# Editing a minibinder against bacterial acyl carrier protein

Target, bacterial acyl carrier protein: MATREEIFEKVQAALVDALAVDDDEVTPEATLVGDLGAESIDFLDIVFRLEKGFDISIPRGELFPEDILTSADYVVDGKINEAGLALLKERMPFADLSTFEKNPEVQEFATQLTVQDMCNFVESKLSDAA

Starting binder: PLSPGERERREREARRRRGFARLVRSQLPQVKAEIRRDGARVGLAEAEAMLARILREVAASDDPEAALTVLKRLRRAWRKR

Computed backbone of the complex, before any changes:
């Protein structure tokens, strides 16, 4: 049973390698995009390193829900509608979407994800595997 | 002879190795194009030096996970210029 501190250390190591940042840049509050410089091409890299570091499987879309964010059913004029928000909350219980809900611009979604959200996700995956 | 658990671990490692290799193949041309595009701003000699470094340290590597790590570090270093 991994402690929260063990989870953070491994998440930090994965982000350092995937994003080429220093370990002291990776704080729980750091945003993947705004603070750490992640781009869309880096997200699959991050997923692979998390799968390796924790010996888990992360199916596509579980951590980064690209299918919702690019769907015409859920995105109108660059904003996620109520149906899309409900689906995001269902798929992402590990993330705090309360601020995003107030102005749900698709391009602002990626700026909301933090290192803490990543740790919450990993913690939930490890609990389900147990 | 490998136990079932050892076989499963080796299969997961092989999948990850292939995954990293695909990422290097897809990202390497993009990074090189970025460096060439920025060469007029940063300096053509600096761009040529970084491209040569990428060939030496990334394209010649036989460890795709390590190659991807190095590629990311070189891209970050380039962007700081």

All structures here are predicted, and the binding outcomes are computed from them, not measured.

## Mutant 1: p.Glu65Arg

Glu65, on binder helix 3, rests against target Lys52 and forms a salt bridge with it. When p.Glu65Arg is evaluated for its effect on binding, the computed call is strongly unfavorable. No reliable binding pose emerges. Reversing the charge probably turns attraction to Lys52 into repulsion, and the starting binder remains the parent, the best design so far.

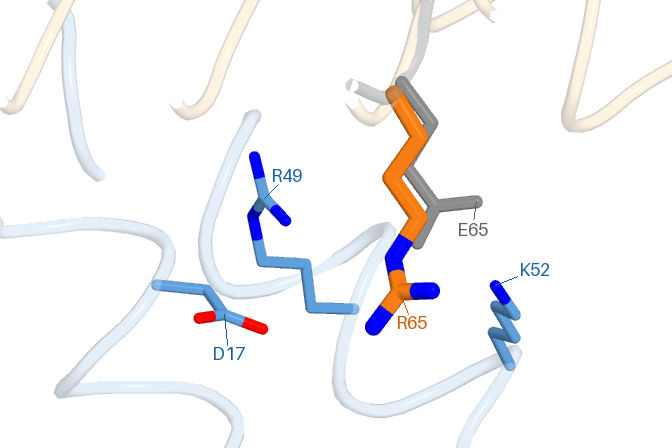
The p.Glu65Arg mutant overlaid on the parent's pose, with the old side chain gray, the new one orange, and target Asp17, Arg49 and Lys52 blue. These views use one predicted model apiece and draw its polar contacts as dashes; the description keeps to bonds found in a majority of the models.

## Mutant 2: p.Leu23Met

Leu23, on binder helix 1, nestles against target Leu44, Asp45 and Phe48. In predicted binding, p.Leu23Met makes the binder far inferior to the parent. The mutant cannot be placed with confidence. Both side chains are hydrophobic, so leucine's branched shape may fit this patch better than flexible methionine.

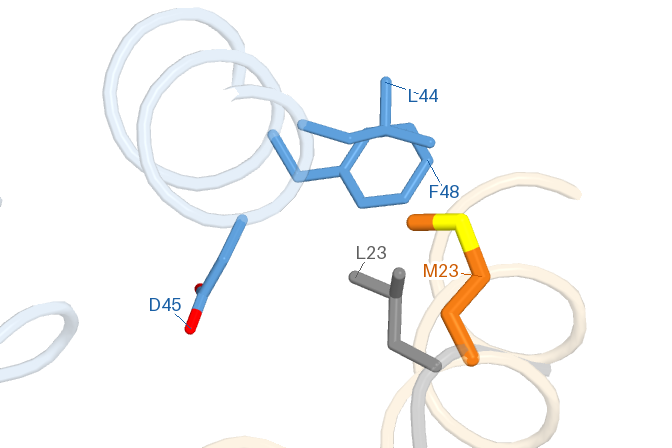
The p.Leu23Met mutant overlaid on the parent's pose, beside target Leu44, Asp45 and Phe48.

## Mutant 3: p.Arg16Tyr + p.Gly43Asp

Binder Arg16, on helix 1, leans on target Lys52, while binder Gly43 lies in a loop without lasting target contact. For this pair, the model expects binding to rise, and the mutant becomes the parent.

Tyr16 lies against target Phe48 and Lys52 and hydrogen-bonds to Asp55, while Asp43 stays off the interface. Binder Phe20 now reaches target Lys52, though binder Leu23 loses target Leu44 and Asp45. The tyrosine's ring and hydroxyl plausibly help, but the two edits are not separated here.

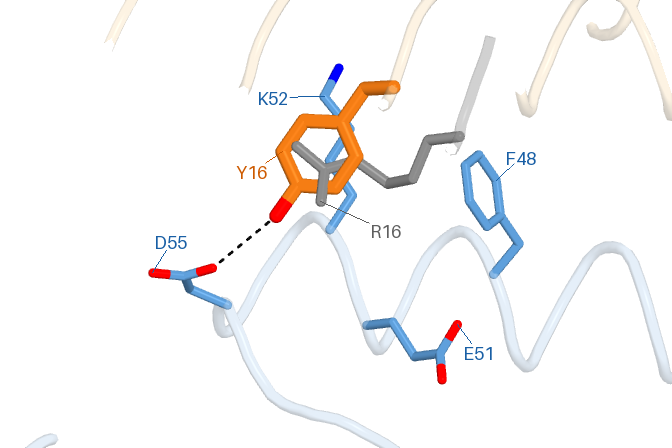
The p.Arg16Tyr edit with target Phe48, Glu51, Lys52 and Asp55.

## Mutant 4: p.Phe20Glu + p.Gln27Asn + p.Arg73Phe

On binder helix 1, Phe20 contacts target Phe48, Arg49 and Lys52, and Gln27 touches target Ile41 and hydrogen-bonds to its backbone. On helix 3, Arg73 pairs with target Asp17 and covers Ala20. This mutant is predicted to bind much less tightly than the parent. Its pose is uncertain. Putting charge against an aromatic ring, shortening a hydrogen-bonding side chain and removing a salt bridge could each contribute.

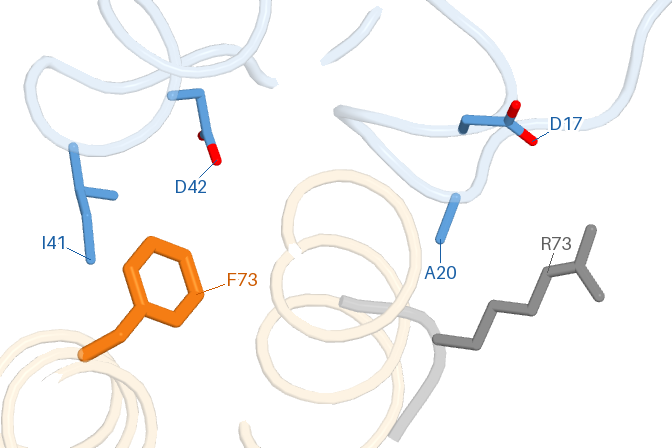
The p.Arg73Phe edit overlaid on the parent's pose, near target Asp17, Ala20, Ile41 and Asp42.

## Mutant 5: p.Gly19Ile + p.Gln27Leu + p.Thr69Ser

On binder helix 1, Gly19 grazes target Phe48 and Gln27 bonds to the target Ile41 backbone. Thr69, on helix 3, hydrogen-bonds to target Arg49. The computed call on binding is strongly unfavorable.

Ile19 only brushes target Leu44, Leu27 meets Ile41 without a hydrogen bond, and Ser69 holds no consistent contact. Binder Tyr16, Phe20 and Leu23 also lose interactions, suggesting that helix 1 sits differently, perhaps because of the bulk added at position 19.

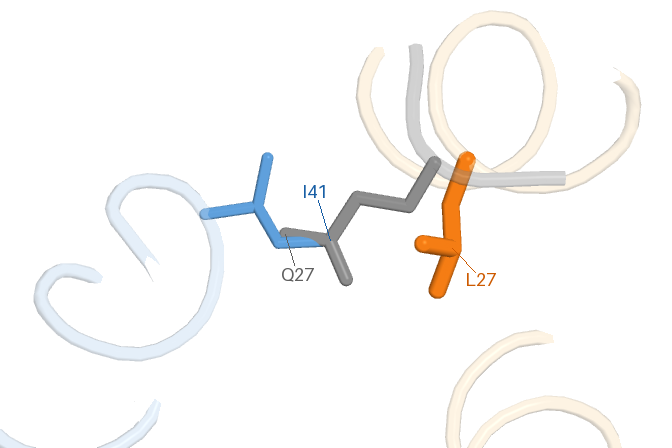
The p.Gln27Leu edit beside target Ile41, with the parent overlaid on the mutant's pose.

## Mutant 6: p.Lys72Glu + p.Arg79Tyr

On binder helix 3, Lys72 bridges target Asp42 and Asp45, touches Ala18 and hydrogen-bonds to its backbone. Binder Arg79 pairs with target Glu39. In modelled binding, these edits leave the binder far inferior to the parent. No dependable pose results. Glutamate between two aspartates is probably repelled, and tyrosine cannot replace arginine's charge.

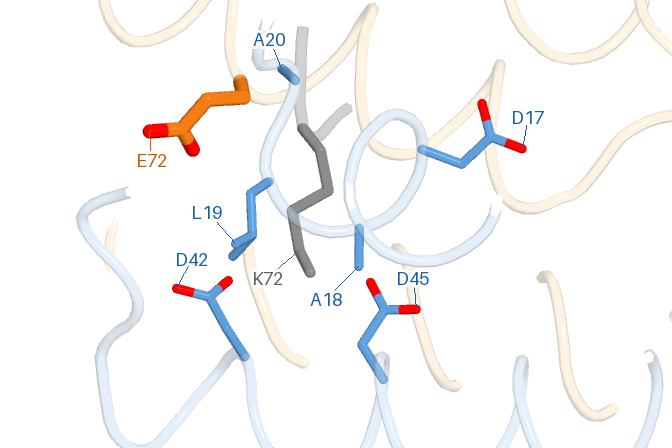
The p.Lys72Glu edit overlaid on the parent's pose, among target residues including Ala18, Asp42 and Asp45.

## Mutant 7: p.Ser61Glu

Ser61 sits in a binder loop and has no regular partner on the target. For p.Ser61Glu, the model expects binding to rise, so the edit joins Tyr16 and Asp43 in the parent. Glu61 has no regular partner either. The gain belongs to this single edit, but the contacts do not explain it.

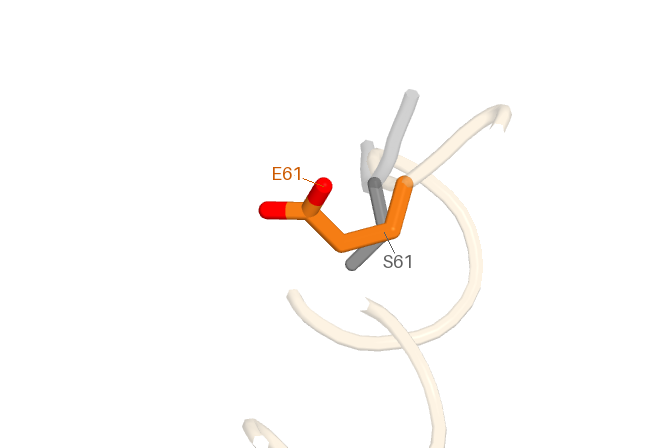
The p.Ser61Glu edit, with no target residue near enough to draw.

## Mutant 8: p.Leu68His + p.Arg75Ile

On binder helix 3, Leu68 lies against target Asp45, and Arg75 forms a salt bridge with target Asp42. By prediction, this mutant should bind much less tightly than the parent. Its placement is unresolved. Isoleucine cannot pair with a carboxylate, and polar histidine may fit poorly in leucine's place, so either edit could be responsible.

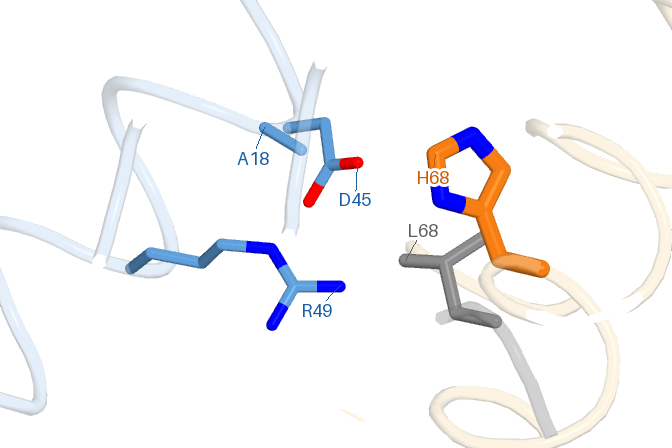
The p.Leu68His edit with target Ala18, Asp45 and Arg49.

## Mutant 9: p.Tyr16Arg

This edit restores the starting residue at binder position 16, where tyrosine touches target Phe48 and Lys52 and hydrogen-bonds to Asp55. Evaluated for binding, the reversion receives a strongly unfavorable prediction. The model settles on no trustworthy pose. In this sequence background, the tyrosine's contacts appear to help seat helix 1, and the parent keeps it.

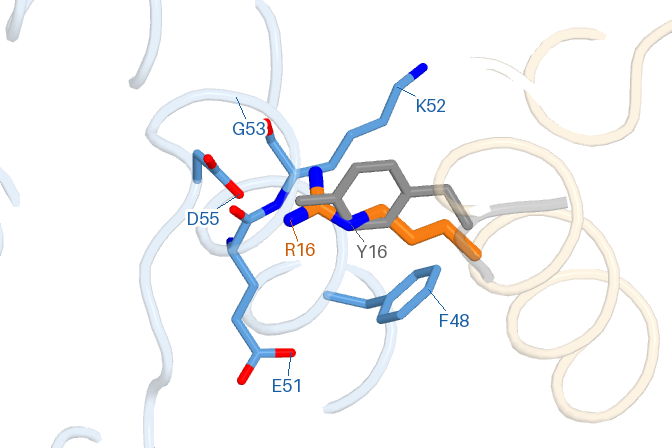
The p.Tyr16Arg mutant overlaid on the parent's pose, near target Phe48, Glu51, Lys52, Gly53 and Asp55.

## Mutant 10: p.Tyr16Arg + p.Gln27Asp + p.Leu55Glu

Binder Tyr16 again starts beside target Phe48, Lys52 and Asp55. Binder Gln27 bonds to the target Ile41 backbone, and Leu55, on binder helix 2, lacks a stable target contact. In predicted binding, the combination is superior to the parent, and all three edits carry forward.

Arg16 now forms a salt bridge with target Asp55, rests on Lys52 and hydrogen-bonds to the backbones of Glu51 and Ile56. Binder Asp27 touches target Ile41, while binder Glu55 stays off the interface. Since the reversion alone fares badly, one or both new acids must make the difference. They may temper the binder's large positive charge, though the contacts do not establish a mechanism.

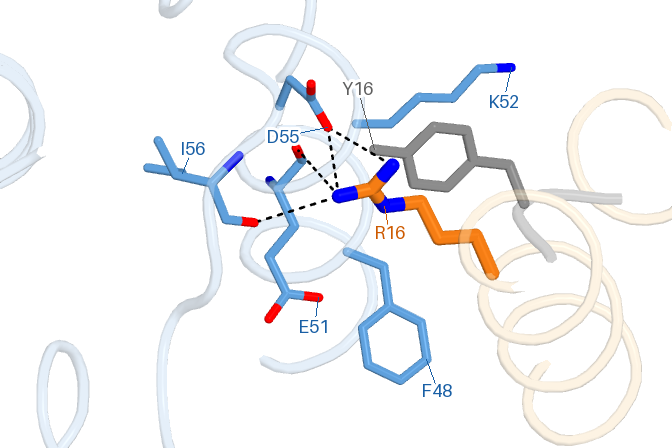
The p.Tyr16Arg edit with target Phe48, Glu51, Lys52, Asp55 and Ile56.

## Mutant 11: p.Arg10Glu + p.Asp27Tyr + p.Arg75His

On binder helix 1, Arg10 has no persistent target contact and Asp27 touches target Ile41. Arg75, on helix 3, pairs with target Asp42. For these edits, the model expects binding to fall.

Tyr27 still meets Ile41, but neither Glu10 nor His75 engages the target. Binder Arg16 loses its bond to target Ile56, and binder Arg76 shifts its backbone bond from target Ala20 to Leu19 and leaves Val21. The missing Asp42 salt bridge is one likely cost.

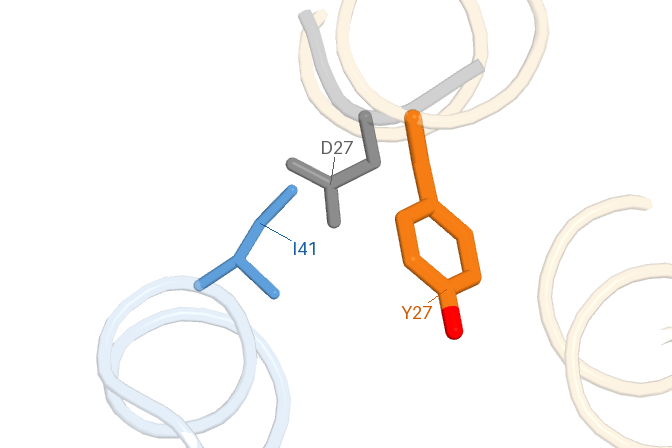
The p.Asp27Tyr edit beside target Ile41.

## Mutant 12: p.Arg16Tyr + p.Asp27Ile + p.Gln30Ala

All three positions lie on binder helix 1. Arg16 engages target Glu51, Lys52, Asp55 and Ile56, while Asp27 touches target Ile41 and Gln30 skims it. The mutant is expected to bind less tightly than the parent.

Tyr16 recovers its earlier contacts, Ile27 scarcely reaches Ile41, and Ala30 loses touch. Binder Arg75 trades target Asp42 for Glu39 and Ile41, and binder Arg76 loosens around target Ala20 and Val21. The preferred residue at position 16 seems to depend on the rest of the sequence.

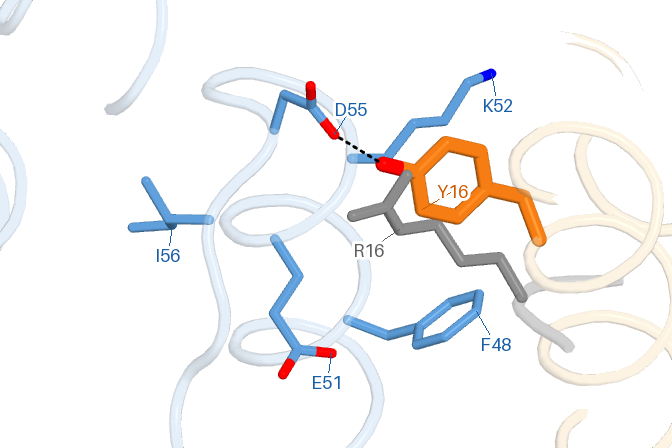
The p.Arg16Tyr edit with target Phe48, Glu51, Lys52, Asp55 and Ile56.

## Mutant 13: p.Phe20Leu + p.Glu65Met + p.Arg79Lys

Binder Phe20 lies against target Phe48 and Arg49. On helix 3, Glu65 now pairs with both target Arg49 and Lys52, and Arg79 with target Glu39. The computed verdict on binding is strongly unfavorable. No convincing complex appears. Methionine cannot make glutamate's salt bridges, and losing the aromatic ring or shortening the basic side chain may add to the cost.

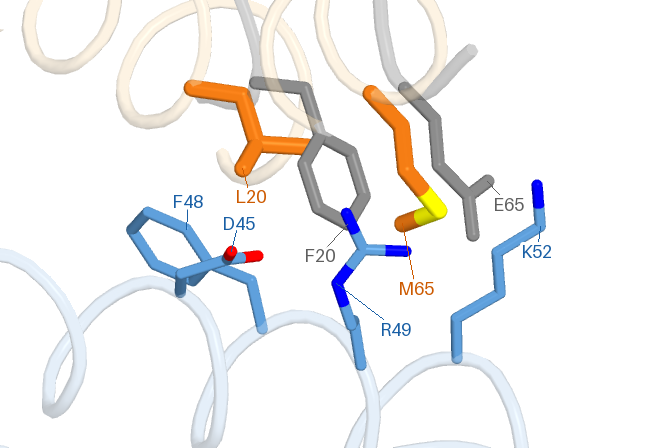
The p.Glu65Met and p.Phe20Leu edits with target Asp45, Phe48, Arg49 and Lys52.

## Mutant 14: p.Glu65Asp

This edit shortens binder Glu65, the partner of target Arg49 and Lys52, by one methylene. In predicted binding, it makes the binder far inferior to the parent.

Asp65 keeps the Lys52 salt bridge but no longer packs there, and its link to Arg49 becomes a backbone hydrogen bond. Binder Arg16 loses its bond to target Ile56, and binder Lys72 its packing against target Ala18. Reach apparently matters here as well as charge.

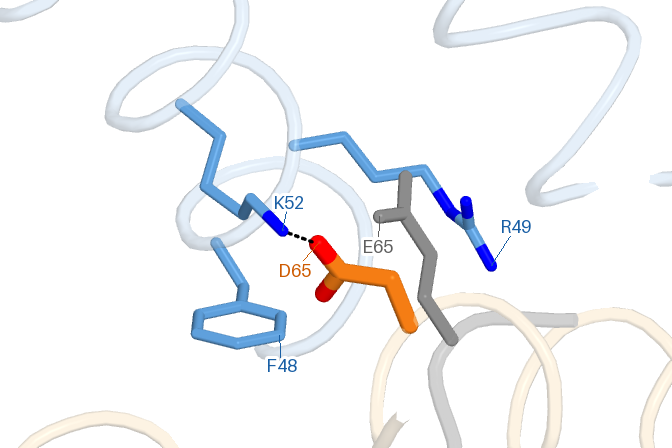
The p.Glu65Asp edit with target Phe48, Arg49 and Lys52.

## Mutant 15: p.Arg16Leu + p.Arg75Gln + p.Arg76Lys

Binder Arg16 and Arg75 pair with target Asp55 and Asp42, respectively. Arg76, on helix 3, pairs with target Glu25, lies across Ala20 and Val21, and bonds to the Ala20 backbone. The model expects binding to fall sharply with these edits. The pose is unreliable, probably because two positive charges disappear and lysine imperfectly mimics arginine's broad hydrogen-bonding group.

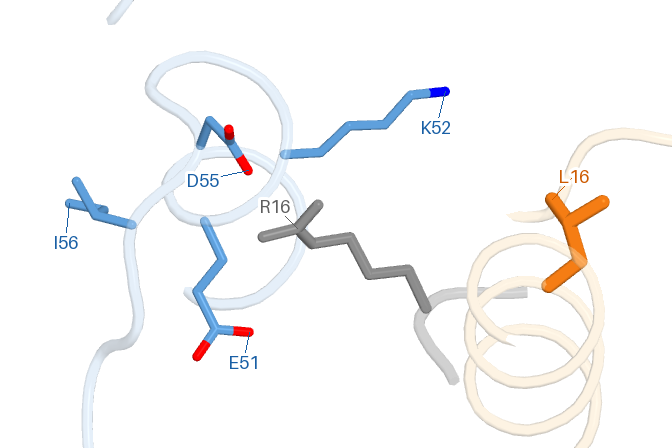
The p.Arg16Leu edit overlaid on the parent's pose, near target Glu51, Lys52, Asp55 and Ile56.

## Mutant 16: p.Arg16Glu

Binder Arg16 pairs with target Asp55 and donates hydrogen bonds to the Glu51 and Ile56 backbones. According to the model, p.Arg16Glu should bind much less tightly than the parent. Glu16 retains only the packing against target Lys52. Binder Arg12 also loses its Asp55 salt bridge, and binder Glu65 its packing against Lys52. This acidic corner of the target probably repels another carboxylate.

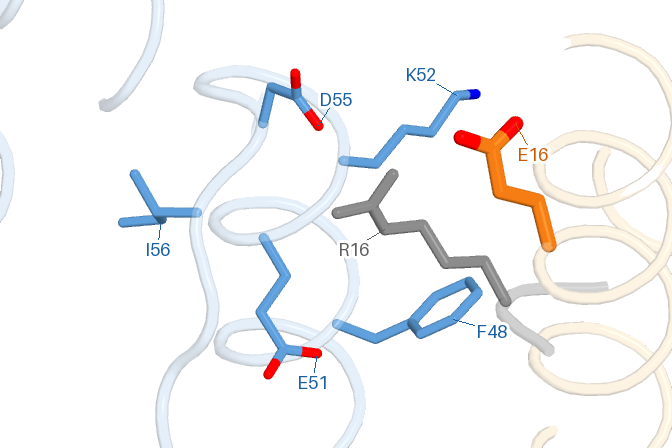
The p.Arg16Glu edit with target Phe48, Glu51, Lys52, Asp55 and Ile56.

## Mutant 17: p.Glu65Tyr + p.Arg75Lys + p.Arg76Met

Along binder helix 3, Glu65 pairs with target Arg49 and Lys52, Arg75 with target Asp42, and Arg76 with target Glu25. The predicted effect on binding is strongly unfavorable. The binder's position is left in doubt. Neither tyrosine nor methionine can sustain a salt bridge, a likely cause, so the lysine cannot be judged separately.

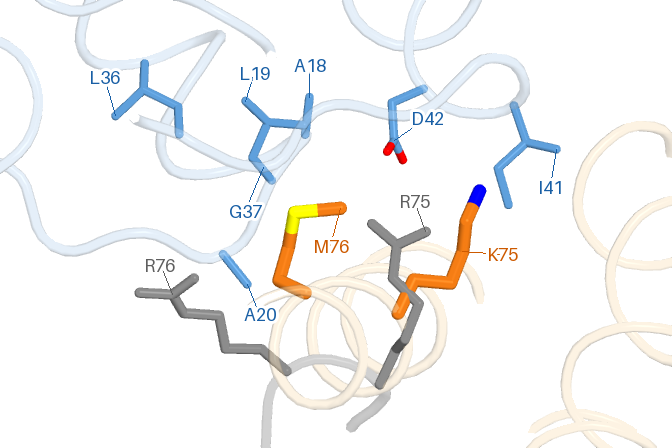
The p.Arg76Met and p.Arg75Lys edits overlaid on the parent's pose, near target residues including Ala20, Ile41 and Asp42.

## Mutant 18: p.Arg12Tyr + p.Arg16Ile

Arg12 and Arg16, a turn apart on binder helix 1, both pair with target Asp55. In modelled binding, replacing them makes the binder inferior to the parent. Tyr12 takes over the backbone bonds to target Glu51 and Ile56 and rests on Ile56. Ile16 touches Glu51, which gains a salt bridge from binder Arg15. These contacts seem to compensate only partly for leaving Asp55 unpaired.

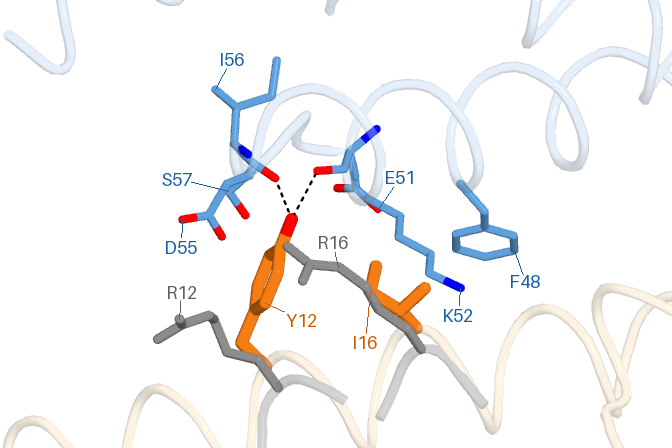
The p.Arg16Ile and p.Arg12Tyr edits with target Phe48, Glu51, Lys52, Asp55, Ile56 and Ser57.

## The final design

Mutant 10 is the best overall, with a confidently modelled interface and predicted binding far better than the start. Its net edits are p.Gln27Asp + p.Gly43Asp + p.Leu55Glu + p.Ser61Glu.

Final binder: PLSPGERERREREARRRRGFARLVRSDLPQVKAEIRRDGARVDLAEAEAMLARIEREVAAEDDPEAALTVLKRLRRAWRKR

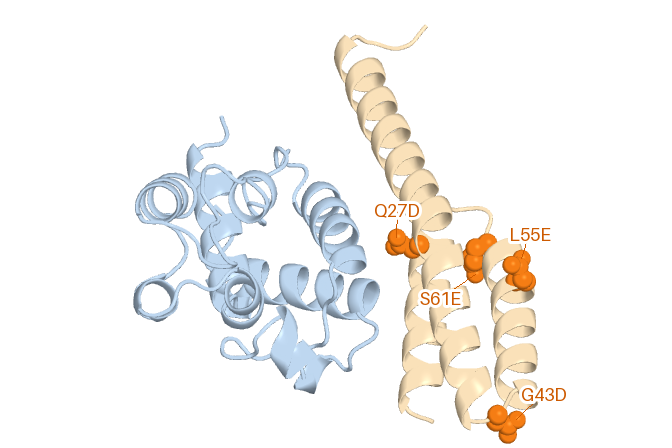
The final complex, with the target pale blue, the binder pale orange, and side chains that differ from the start as orange spheres.

## What this target wants from a binder

The predictions favor long basic side chains along binder helix 3: Lys72 for target Asp42 and Asp45, Arg73 for Asp17, Arg75 for Asp42, Arg76 for Glu25 and Arg79 for Glu39. Binder position 65 instead needs glutamate's charge and length to meet target Arg49 and Lys52, with binder Leu68 and Thr69 supporting alongside.

On helix 1, they favor hydrophobic Phe20 and Leu23 around target Phe48, and Arg12 and Arg16 at target Asp55. Tyrosine is preferred at position 16 before binder Asp27 and Glu55 arrive. Added acids, mostly away from the interface, accompany every predicted gain, although only Glu61 is tested alone.

The predictions argue against reversing interface charges, stripping away salt bridges, and assuming that conservative edits such as p.Leu23Met or p.Glu65Asp are harmless. At the interface, these preferences are firmest at binder positions 16, 23 and 65, where single edits isolate the effect.